Mutations in a nanobody designed against ZapA

Target, the bacterial cell division protein ZapA: MEIRYSNTETRMYYHKVVGKVFKILPISEDFPETVNHYIYDLIGELHGSLGMLSKKSDKVCLMSVINYLNHLIETDCSAGDLKSTVFECIRLVKILAGEDT

Starting nanobody (VHH), numbered sequentially along the chain: QVQLQESGGGLVQPGGSLRLSCAASGFTLPPLVMGWFRQAPGKEREFVAASSYGDVLTNYADSVKGRFTISTDNAKNTVYLQMNSLNSGDTAVYYCAASTGLAALGGSPSTFKYWGQGTQVTVSS

The two are predicted to dock like this:
Amino acid sequence: MEIRYSNTETRMYYHKVVGKVFKILPISEDFPETVNHYIYDLIGELHGSLGMLSKKSDKVCLMSVINYLNHLIETDCSAGDLKSTVFECIRLVKILAGEDT
Amino acid sequence: QVQLQESGGGLVQPGGSLRLSCAASGFTLPPLVMGWFRQAPGKEREFVAASSYGDVLTNYADSVKGRFTISTDNAKNTVYLQMNSLNSGDTAVYYCAASTGLAALGGSPSTFKYWGQGTQVTVSS
């Protein structure tokens, strides 16, 4: 049985995800030893949210976010690379949240 | 420990069908891409097919397109390869592979981090 989600519920969820992705930056600065664990949990949550999306383009957008986050936990990125990756993820998640597509 | 475990290989007549399965275990997060490669004796490992999480994006080698179908069961972290219209050129050891990066959809072996031990498929009359 597939769970149905309204467009409003989906947009509200991804609005919250924007904030969660942004938090990577202060966590990386203030609690660097925990940032990978935080990203890891976020990735797991995002995998679970794929079923909320009906359009293929939105599913691809979410997979691109997951791909970028996997990269952050698998490599030692510079602070600049971390920041640019996080802001690209925010841009993509804003598309899912229905913000300025 | 991450493990990929293939099953479903065997001996089949030309024109026959087989379905391969590969169960992934030990992943805390599902792989983003799973795929199949094959290697015949004396040849290099050859890309067969790959699928992204949820079967959103798929890619096939030209030699199998239209005959083979890759699919995934994300709840079980399992990938399948349905092989129809088999011929002698399909005889090989088939390997399951997994990746955390979308680049693996391109089919390069170097983009796959995890590999199974392989299962033999033999097509003979």
């Amino acid at each position: 049985m597939e769970i149905r989600y309204s467009n409003t519920e989906t947009r509200m969820y991804y609005h919250k995800v924007v904030g969660k992705v942004f938090k990577i930056l202060p966590i990386s600065e203030d609690f660097p030893e925990t940032v990978n664990h935080y990203i890891y949990d976020l990735i797991g949550e995002l995998h679970g949210s794929l079923g909320m999306l009906s359009k293929k383009s939105d599913k691809v957008c979410l997979m691109s976010v997951i791909n970028y986050l996997n990269h952050l936990i698998e490599t030692d990125c510079s602070a600049g690379d971390l920041k640019s990756t996080v802001f690209e993820c925010i841009r993509l998640v804003k598309i899912l949240a229905g913000e300025d597509t | 420990q991450v493990q990929l475990q293939e099953s479903g290989g065997g001996l089949v007549q030309p024109g026959g069908s087989l379905r391969l399965s590969c169960a992934a275990s030990g992943f805390t997060l599902p792989p983003l891409v799973m795929g199949w490669f094959r290697q015949a004796p004396g040849k290099e490992r050859e890309f067969v097919a790959a699928s992204s999480y949820g079967d959103v994006l798929t890619n096939y080698a030209d030699s199998v397109k239209g005959r083979f179908t890759i699919s995934t069961d994300n709840a079980k972290n399992t990938v399948y390869l349905q092989m129809n219209s088999l011929n002698s050129g399909d005889t090989a050891v088939y390997y399951c592979a997994a990746s955390t990066g979308l680049a693996a959809l391109g089919g390069s072996p170097s983009t796959f981090k995890y590999w199974g031990q392989g299962t033999q498929v033999t097509v003979s009359s």

All structures were computed, and each effect was inferred by comparing predicted interfaces rather than by measurement.

1. L29V+Y53S+L57R was predicted to be strongly deleterious relative to the starting design. In that parent, L29 of CDR1 lay against target Y40 and I43, while in CDR2, Y53 covered target H47 and L50, and L57 met V60 and M63. The mutant could not be placed reliably on ZapA. Shrinking two side chains and putting a charge beside valine and methionine probably eroded the nonpolar interface, although the effects could not be separated.

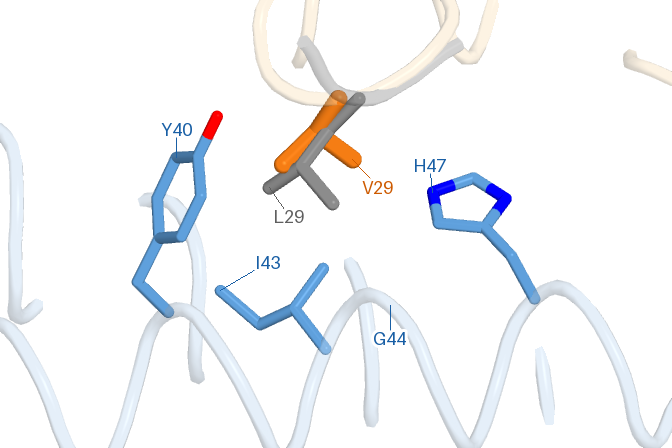
L29V overlaid on the parent's pose near target Y40 and I43, with the old side chain gray, the new one orange and target residues blue. Only one of the repeated predictions is pictured each time, with dashes for its possible hydrogen bonds; the text follows the consensus of the predictions, so the two can differ.

2. T28E+L32K was predicted to bind far more weakly than the parent. In CDR1, T28 had rested against target Y40 and hydrogen-bonded to it, and L32 had contacted target I66 and N67. No dependable binding mode emerged. Both replacements were charged, and lysine in particular may have been costly to bury beside an isoleucine.

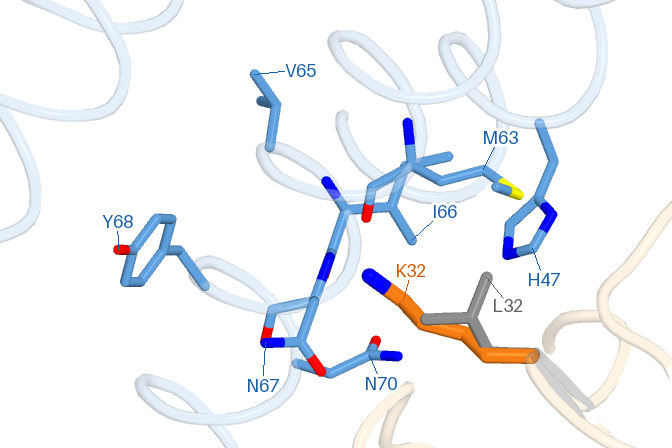
L32K overlaid on the parent's pose, with target I66, N67 and neighboring residues.

3. For Y53L+L57M, predicted binding was much weaker. The parent's CDR2 contacts, Y53 with target H47 and L50 and L57 with target V60 and M63, gave way to an uncertain placement. Both new side chains were hydrophobic, which suggested that greasiness alone was insufficient and that shape mattered at one or both positions.

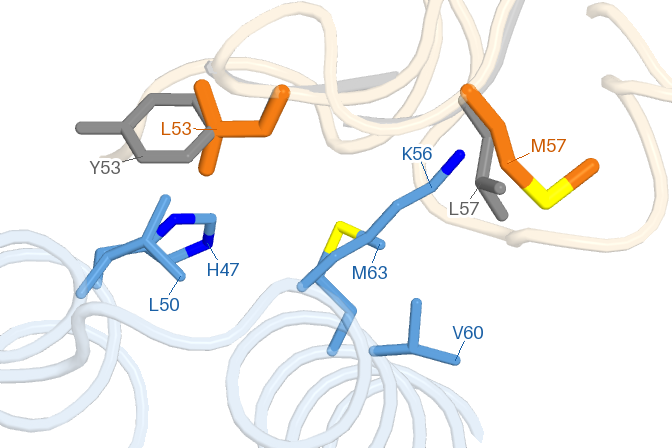
Y53L and L57M overlaid on the parent's pose, with target H47, L50, V60 and M63.

4. L29V+L32F+Y53N was predicted to be highly deleterious, and the complex was poorly defined. Valine shortened the side chain facing target Y40 and I43, phenylalanine added bulk where leucine had met I66 and N67, and asparagine removed the ring from H47 and L50. Either crowding or lost surface could have been responsible. The starting design remained the parent.

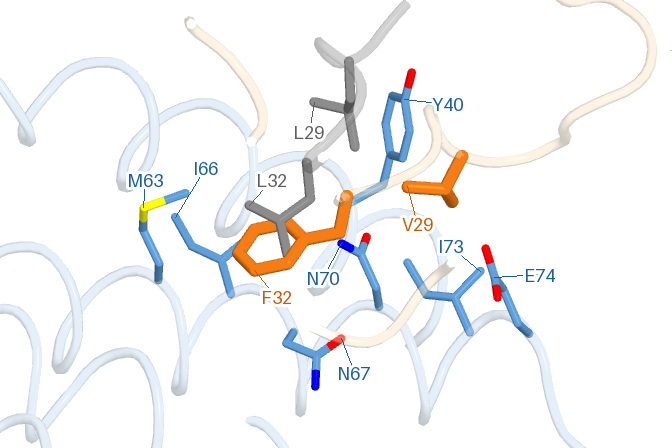
L32F and L29V, with target Y40, I66, N67 and surrounding residues.

5. P30L+A103S+L105I was predicted to be beneficial and became the new parent. L30 in CDR1 touched target H47, as proline had, and the adjacent L29 gained contacts with target N70 and E74. CDR3 positions 103 and 105 made no consistent contact before or after. Replacing the rigid proline may have let CDR1 settle differently against the target, but indirect effects of the CDR3 mutations could not be excluded.

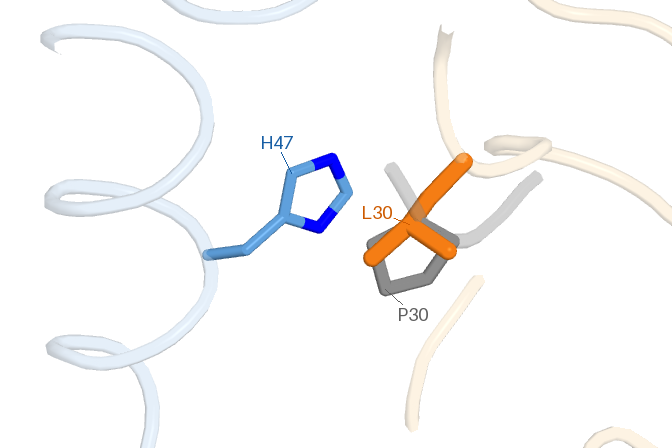
P30L beside target H47.

6. L30P+S108P+T111D was predicted to bind far more weakly than the new parent. It restored proline where L30 had met target H47 and altered two CDR3 residues that had no persistent contact with ZapA. The nanobody no longer had a well-defined position. Because the starting design had accommodated P30, the reversion seemed an incomplete explanation, and the added proline or aspartate may have disturbed CDR3.

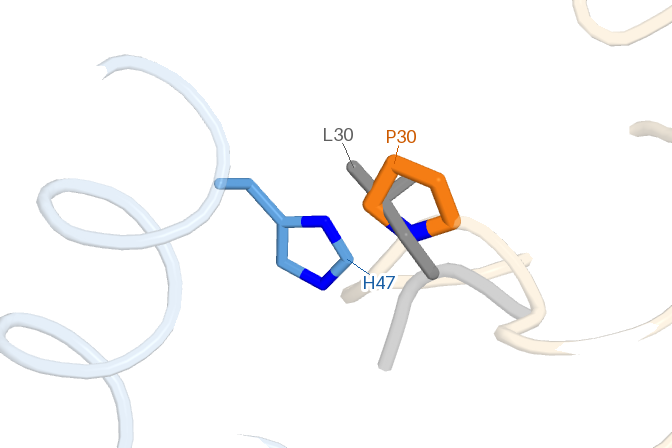
L30P overlaid on the parent's pose beside target H47.

7. With Y53I+T100E, predicted binding fell sharply. In the parent, Y53 lay against target H47 and L50, and T100 in CDR3 hydrogen-bonded to target E74 and, through its backbone, to N70. The mutant gave no trustworthy arrangement. Glutamate would have put a negative charge beside E74 in place of a hydroxyl donor, a plausible penalty in addition to losing the aromatic ring at 53.

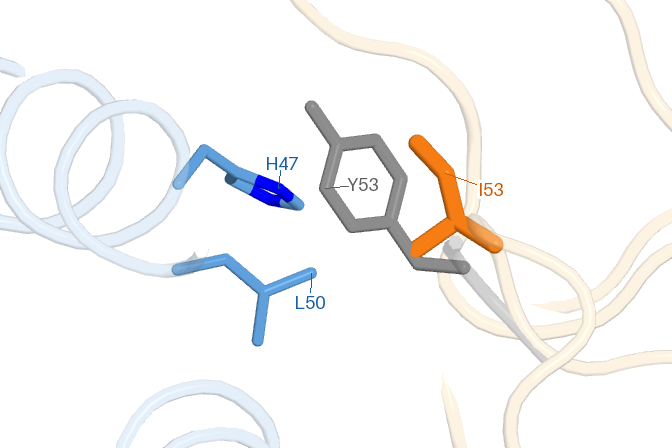
Y53I overlaid on the parent's pose, with target H47 and L50.

8. T28I+L102E was predicted to be strongly deleterious, and the nanobody docked differently. The backbone of T28 had hydrogen-bonded to target Y40, whereas I28 made no lasting contact. L102 in CDR3 had lain against target M63 and N67, with a backbone hydrogen bond to N67, but E102 sat against S57, V60 and C61 of ZapA. A carboxylate was probably ill suited to the site beside M63, though the mutation at 28 may also have contributed.

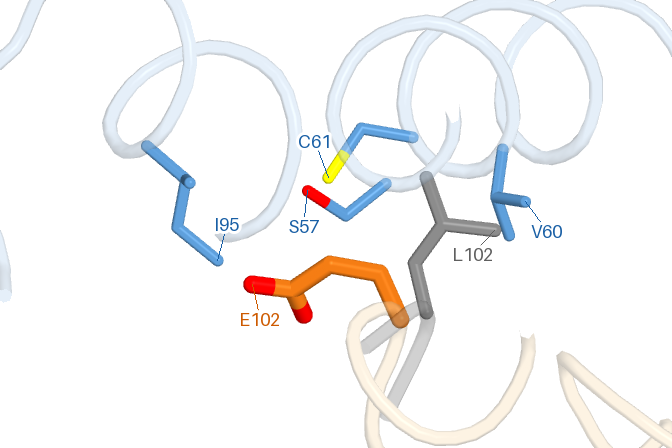
L102E with target S57, V60 and C61, the parent overlaid on the mutant's pose.

9. G106A+S108D+F112Y was predicted to be neutral and was not carried forward. None of these CDR3 positions engaged the target consistently in either design. Elsewhere, V56 in CDR2 picked up a contact with target L50 without evident benefit. This stretch of the loop appeared to tolerate modest changes, including a charge at 108.

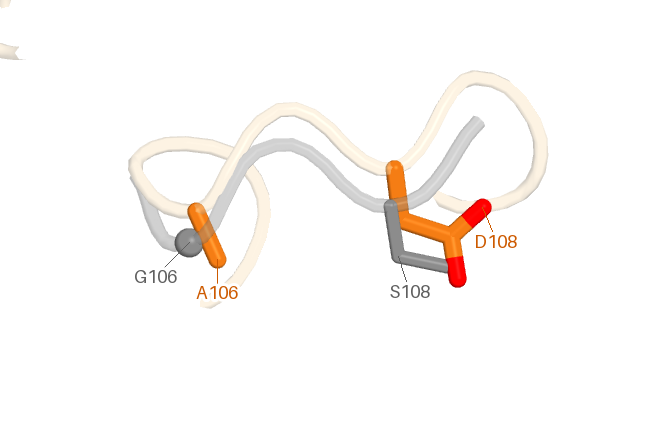
G106A and S108D, with no target residue close enough to be drawn.

10. Y53R+K113F was predicted to bind much more weakly, with no reliable docking. Arginine replaced the ring lying against target H47 and L50 with a flexible, charged side chain. K113 in CDR3 had only grazed target E74, but phenylalanine removed any attraction between their opposite charges. Either loss could have mattered.

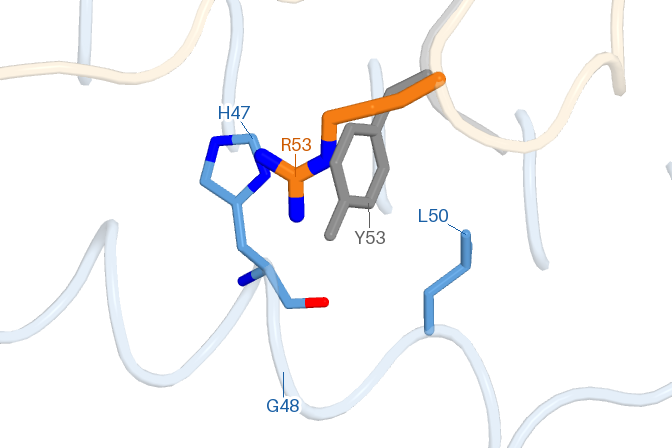
Y53R overlaid on the parent's pose, with target H47, G48 and L50.

11. L29M+L30I was predicted to be markedly deleterious. The parent's L29 contacted target Y40, N70, I73 and E74, and M29 retained all but Y40. I30 still touched target H47, while the binder's T100 gained a nonpolar contact with target N70. These small differences did not account for so large an effect. A more flexible methionine or a β-branched isoleucine may have fitted CDR1 less well.

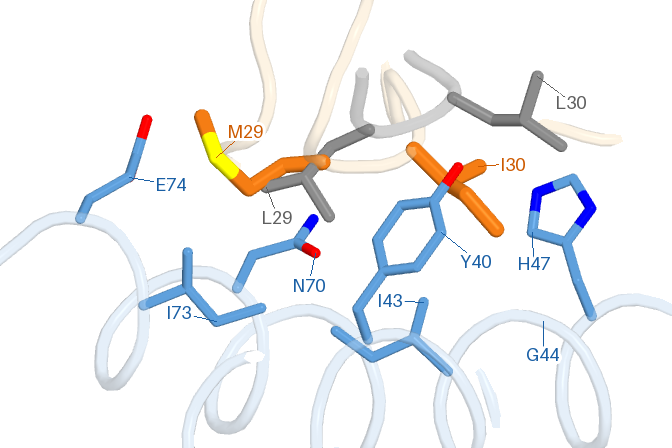
L29M and L30I, with target Y40, H47, N70, I73 and E74.

12. For L29N+L30G+L57P, predicted binding was far weaker and the binding mode was unresolved. Asparagine put a polar group where L29 had met target Y40 and I73, and glycine removed the side chain touching H47. Proline replaced the leucine against target V60 and M63 and would have constrained the CDR2 backbone. Nonpolar surface was thus likely lost from both loops.

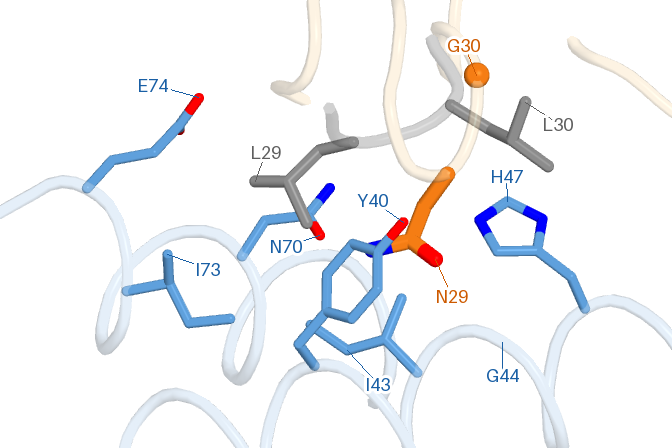
L29N and L30G overlaid on the parent's pose, with target Y40, H47, I73 and their neighbors.

13. L30S+L32Y+Y53G was predicted to be severely deleterious. L30 and Y53 had both contacted target H47, with Y53 also reaching L50, and serine and glycine offered little to cover this surface. Tyrosine was also considerably larger than the leucine that had fitted against target I66 and N67. The mutant's orientation on ZapA was uncertain, so no single cause could be identified.

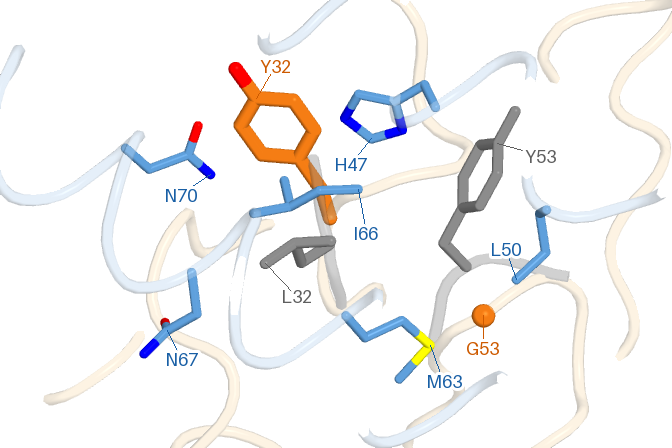
L32Y and Y53G overlaid on the parent's pose, with target H47, L50, I66 and N67.

14. Y53F+G54S was predicted to bind far more weakly and could not be positioned with confidence. Phenylalanine preserved the ring that had faced target H47 and L50 but lacked the hydroxyl. G54 had only brushed target L50, and serine there may have crowded the site or disfavored a CDR2 turn that required glycine. The design did not distinguish these possibilities from a need for the hydroxyl.

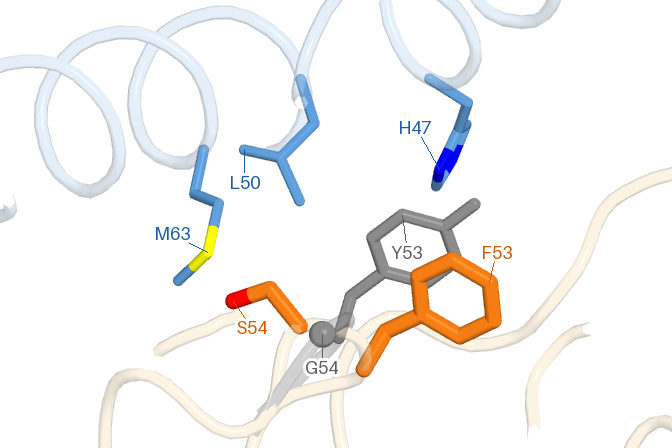
Y53F and G54S overlaid on the parent's pose, with target H47, L50 and M63.

15. Y53H+V56F was predicted to be deleterious, and the binding mode shifted. Whereas Y53 had covered target H47 and L50, H53 lay against M63, S64 and Y68 and hydrogen-bonded to S64 and N67. F56 kept valine's contacts with target K59 and M63 and added L50 and V60. The new interactions apparently did not compensate for leaving the parent's arrangement.

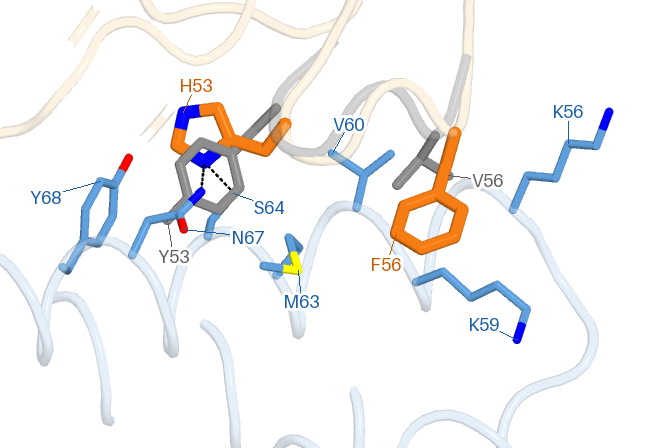
Y53H and V56F with target K59, V60, M63, S64, N67 and Y68, the parent overlaid on the mutant's pose.

16. L30F+S52T was predicted to bind more tightly and replaced the parent. L30 had touched only target H47, but F30 extended across I43, G44 and H47 and made a backbone hydrogen bond to N70. T52 in CDR2 met target M63 as serine had. Nearby, Y53 gained contact with M63, while L29 lost target Y40. The ring at 30 plausibly filled space left open by the target's glycine, although its contribution was not isolated from that of T52.

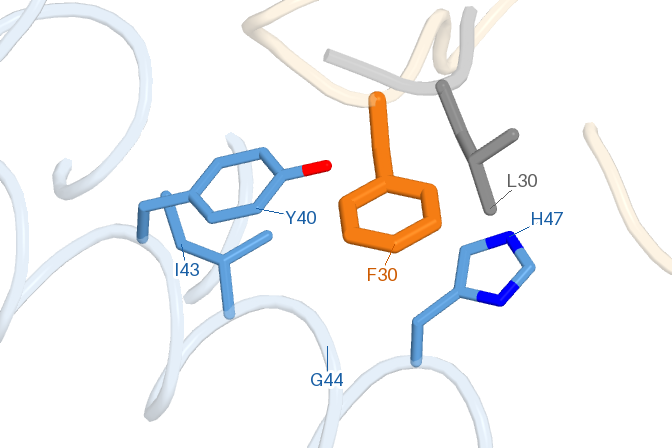
L30F with target Y40, I43, G44 and H47.

17. With L29S+G101S, predicted binding was much weaker than for the new parent, and no credible placement was obtained. L29 had rested against target I73 and E74, which the short, polar serine would have covered poorly. G101 in CDR3 had made only marginal contact with target N67, but a side chain there may have distorted the backbone between the hydrogen-bonding residues T100 and L102.

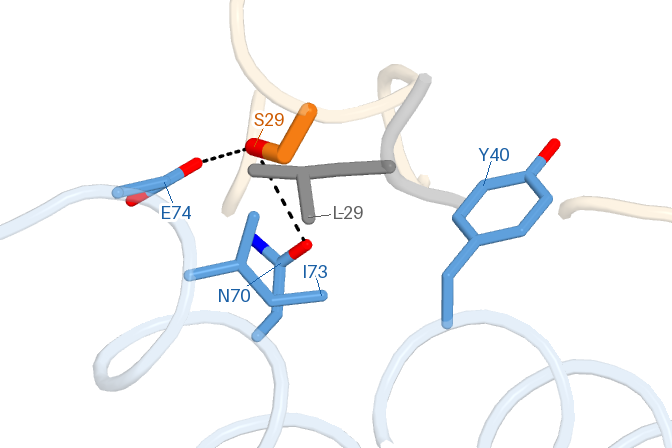
L29S with target Y40, N70, I73 and E74.

The best design overall was design 16, which carried P30F+S52T+A103S+L105I relative to the start. It was predicted to bind far more tightly than the starting nanobody, and its interface was modelled with confidence.

Final sequence: QVQLQESGGGLVQPGGSLRLSCAASGFTLFPLVMGWFRQAPGKEREFVAASTYGDVLTNYADSVKGRFTISTDNAKNTVYLQMNSLNSGDTAVYYCAASTGLSAIGGSPSTFKYWGQGTQVTVSS

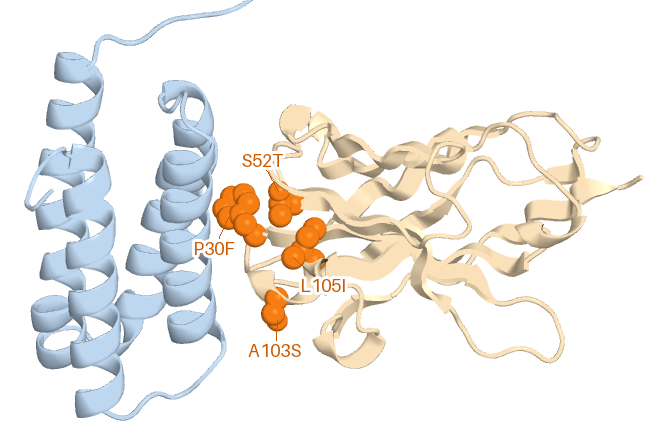
The final complex, with ZapA pale blue, the nanobody pale orange and side chains that differ from the start as orange spheres.

The predictions favored a largely hydrophobic binder surface against the ZapA helices, supported by hydrogen bonds. In CDR1, they favored a large aromatic residue at 30 over target I43, G44 and H47, with leucine at 29 against I73 and E74 and at 32 against I66 and N67. In CDR2, they favored tyrosine at 53, which in the final model contacted target H47, L50, M63 and I66 and hydrogen-bonded to the H47 backbone. Target M63 was further enclosed by the binder's T52, V56, L57 and L102, suggesting a preference for compact or aliphatic side chains around it.

CDR3 supplied much of the polar recognition. The backbones of T100 and L102 hydrogen-bonded to target N70 and N67, respectively, while target E74 accepted a hydrogen bond from T100 and formed a salt bridge with K113. A hydroxyl at 100 and a positive charge at 113 therefore appeared suitable.

The predictions disfavored designs that put charge at 32, 57 or 102, an acid at 100, or serine in place of G54 or G101. Every design replacing L29, L32, Y53 or L57 also fared worse, even with similar residues. Because mutations were always combined, these preferences remained inferences about individual positions. The most room for variation appeared at CDR3 positions away from the interface, such as 103, 105, 106 and 112.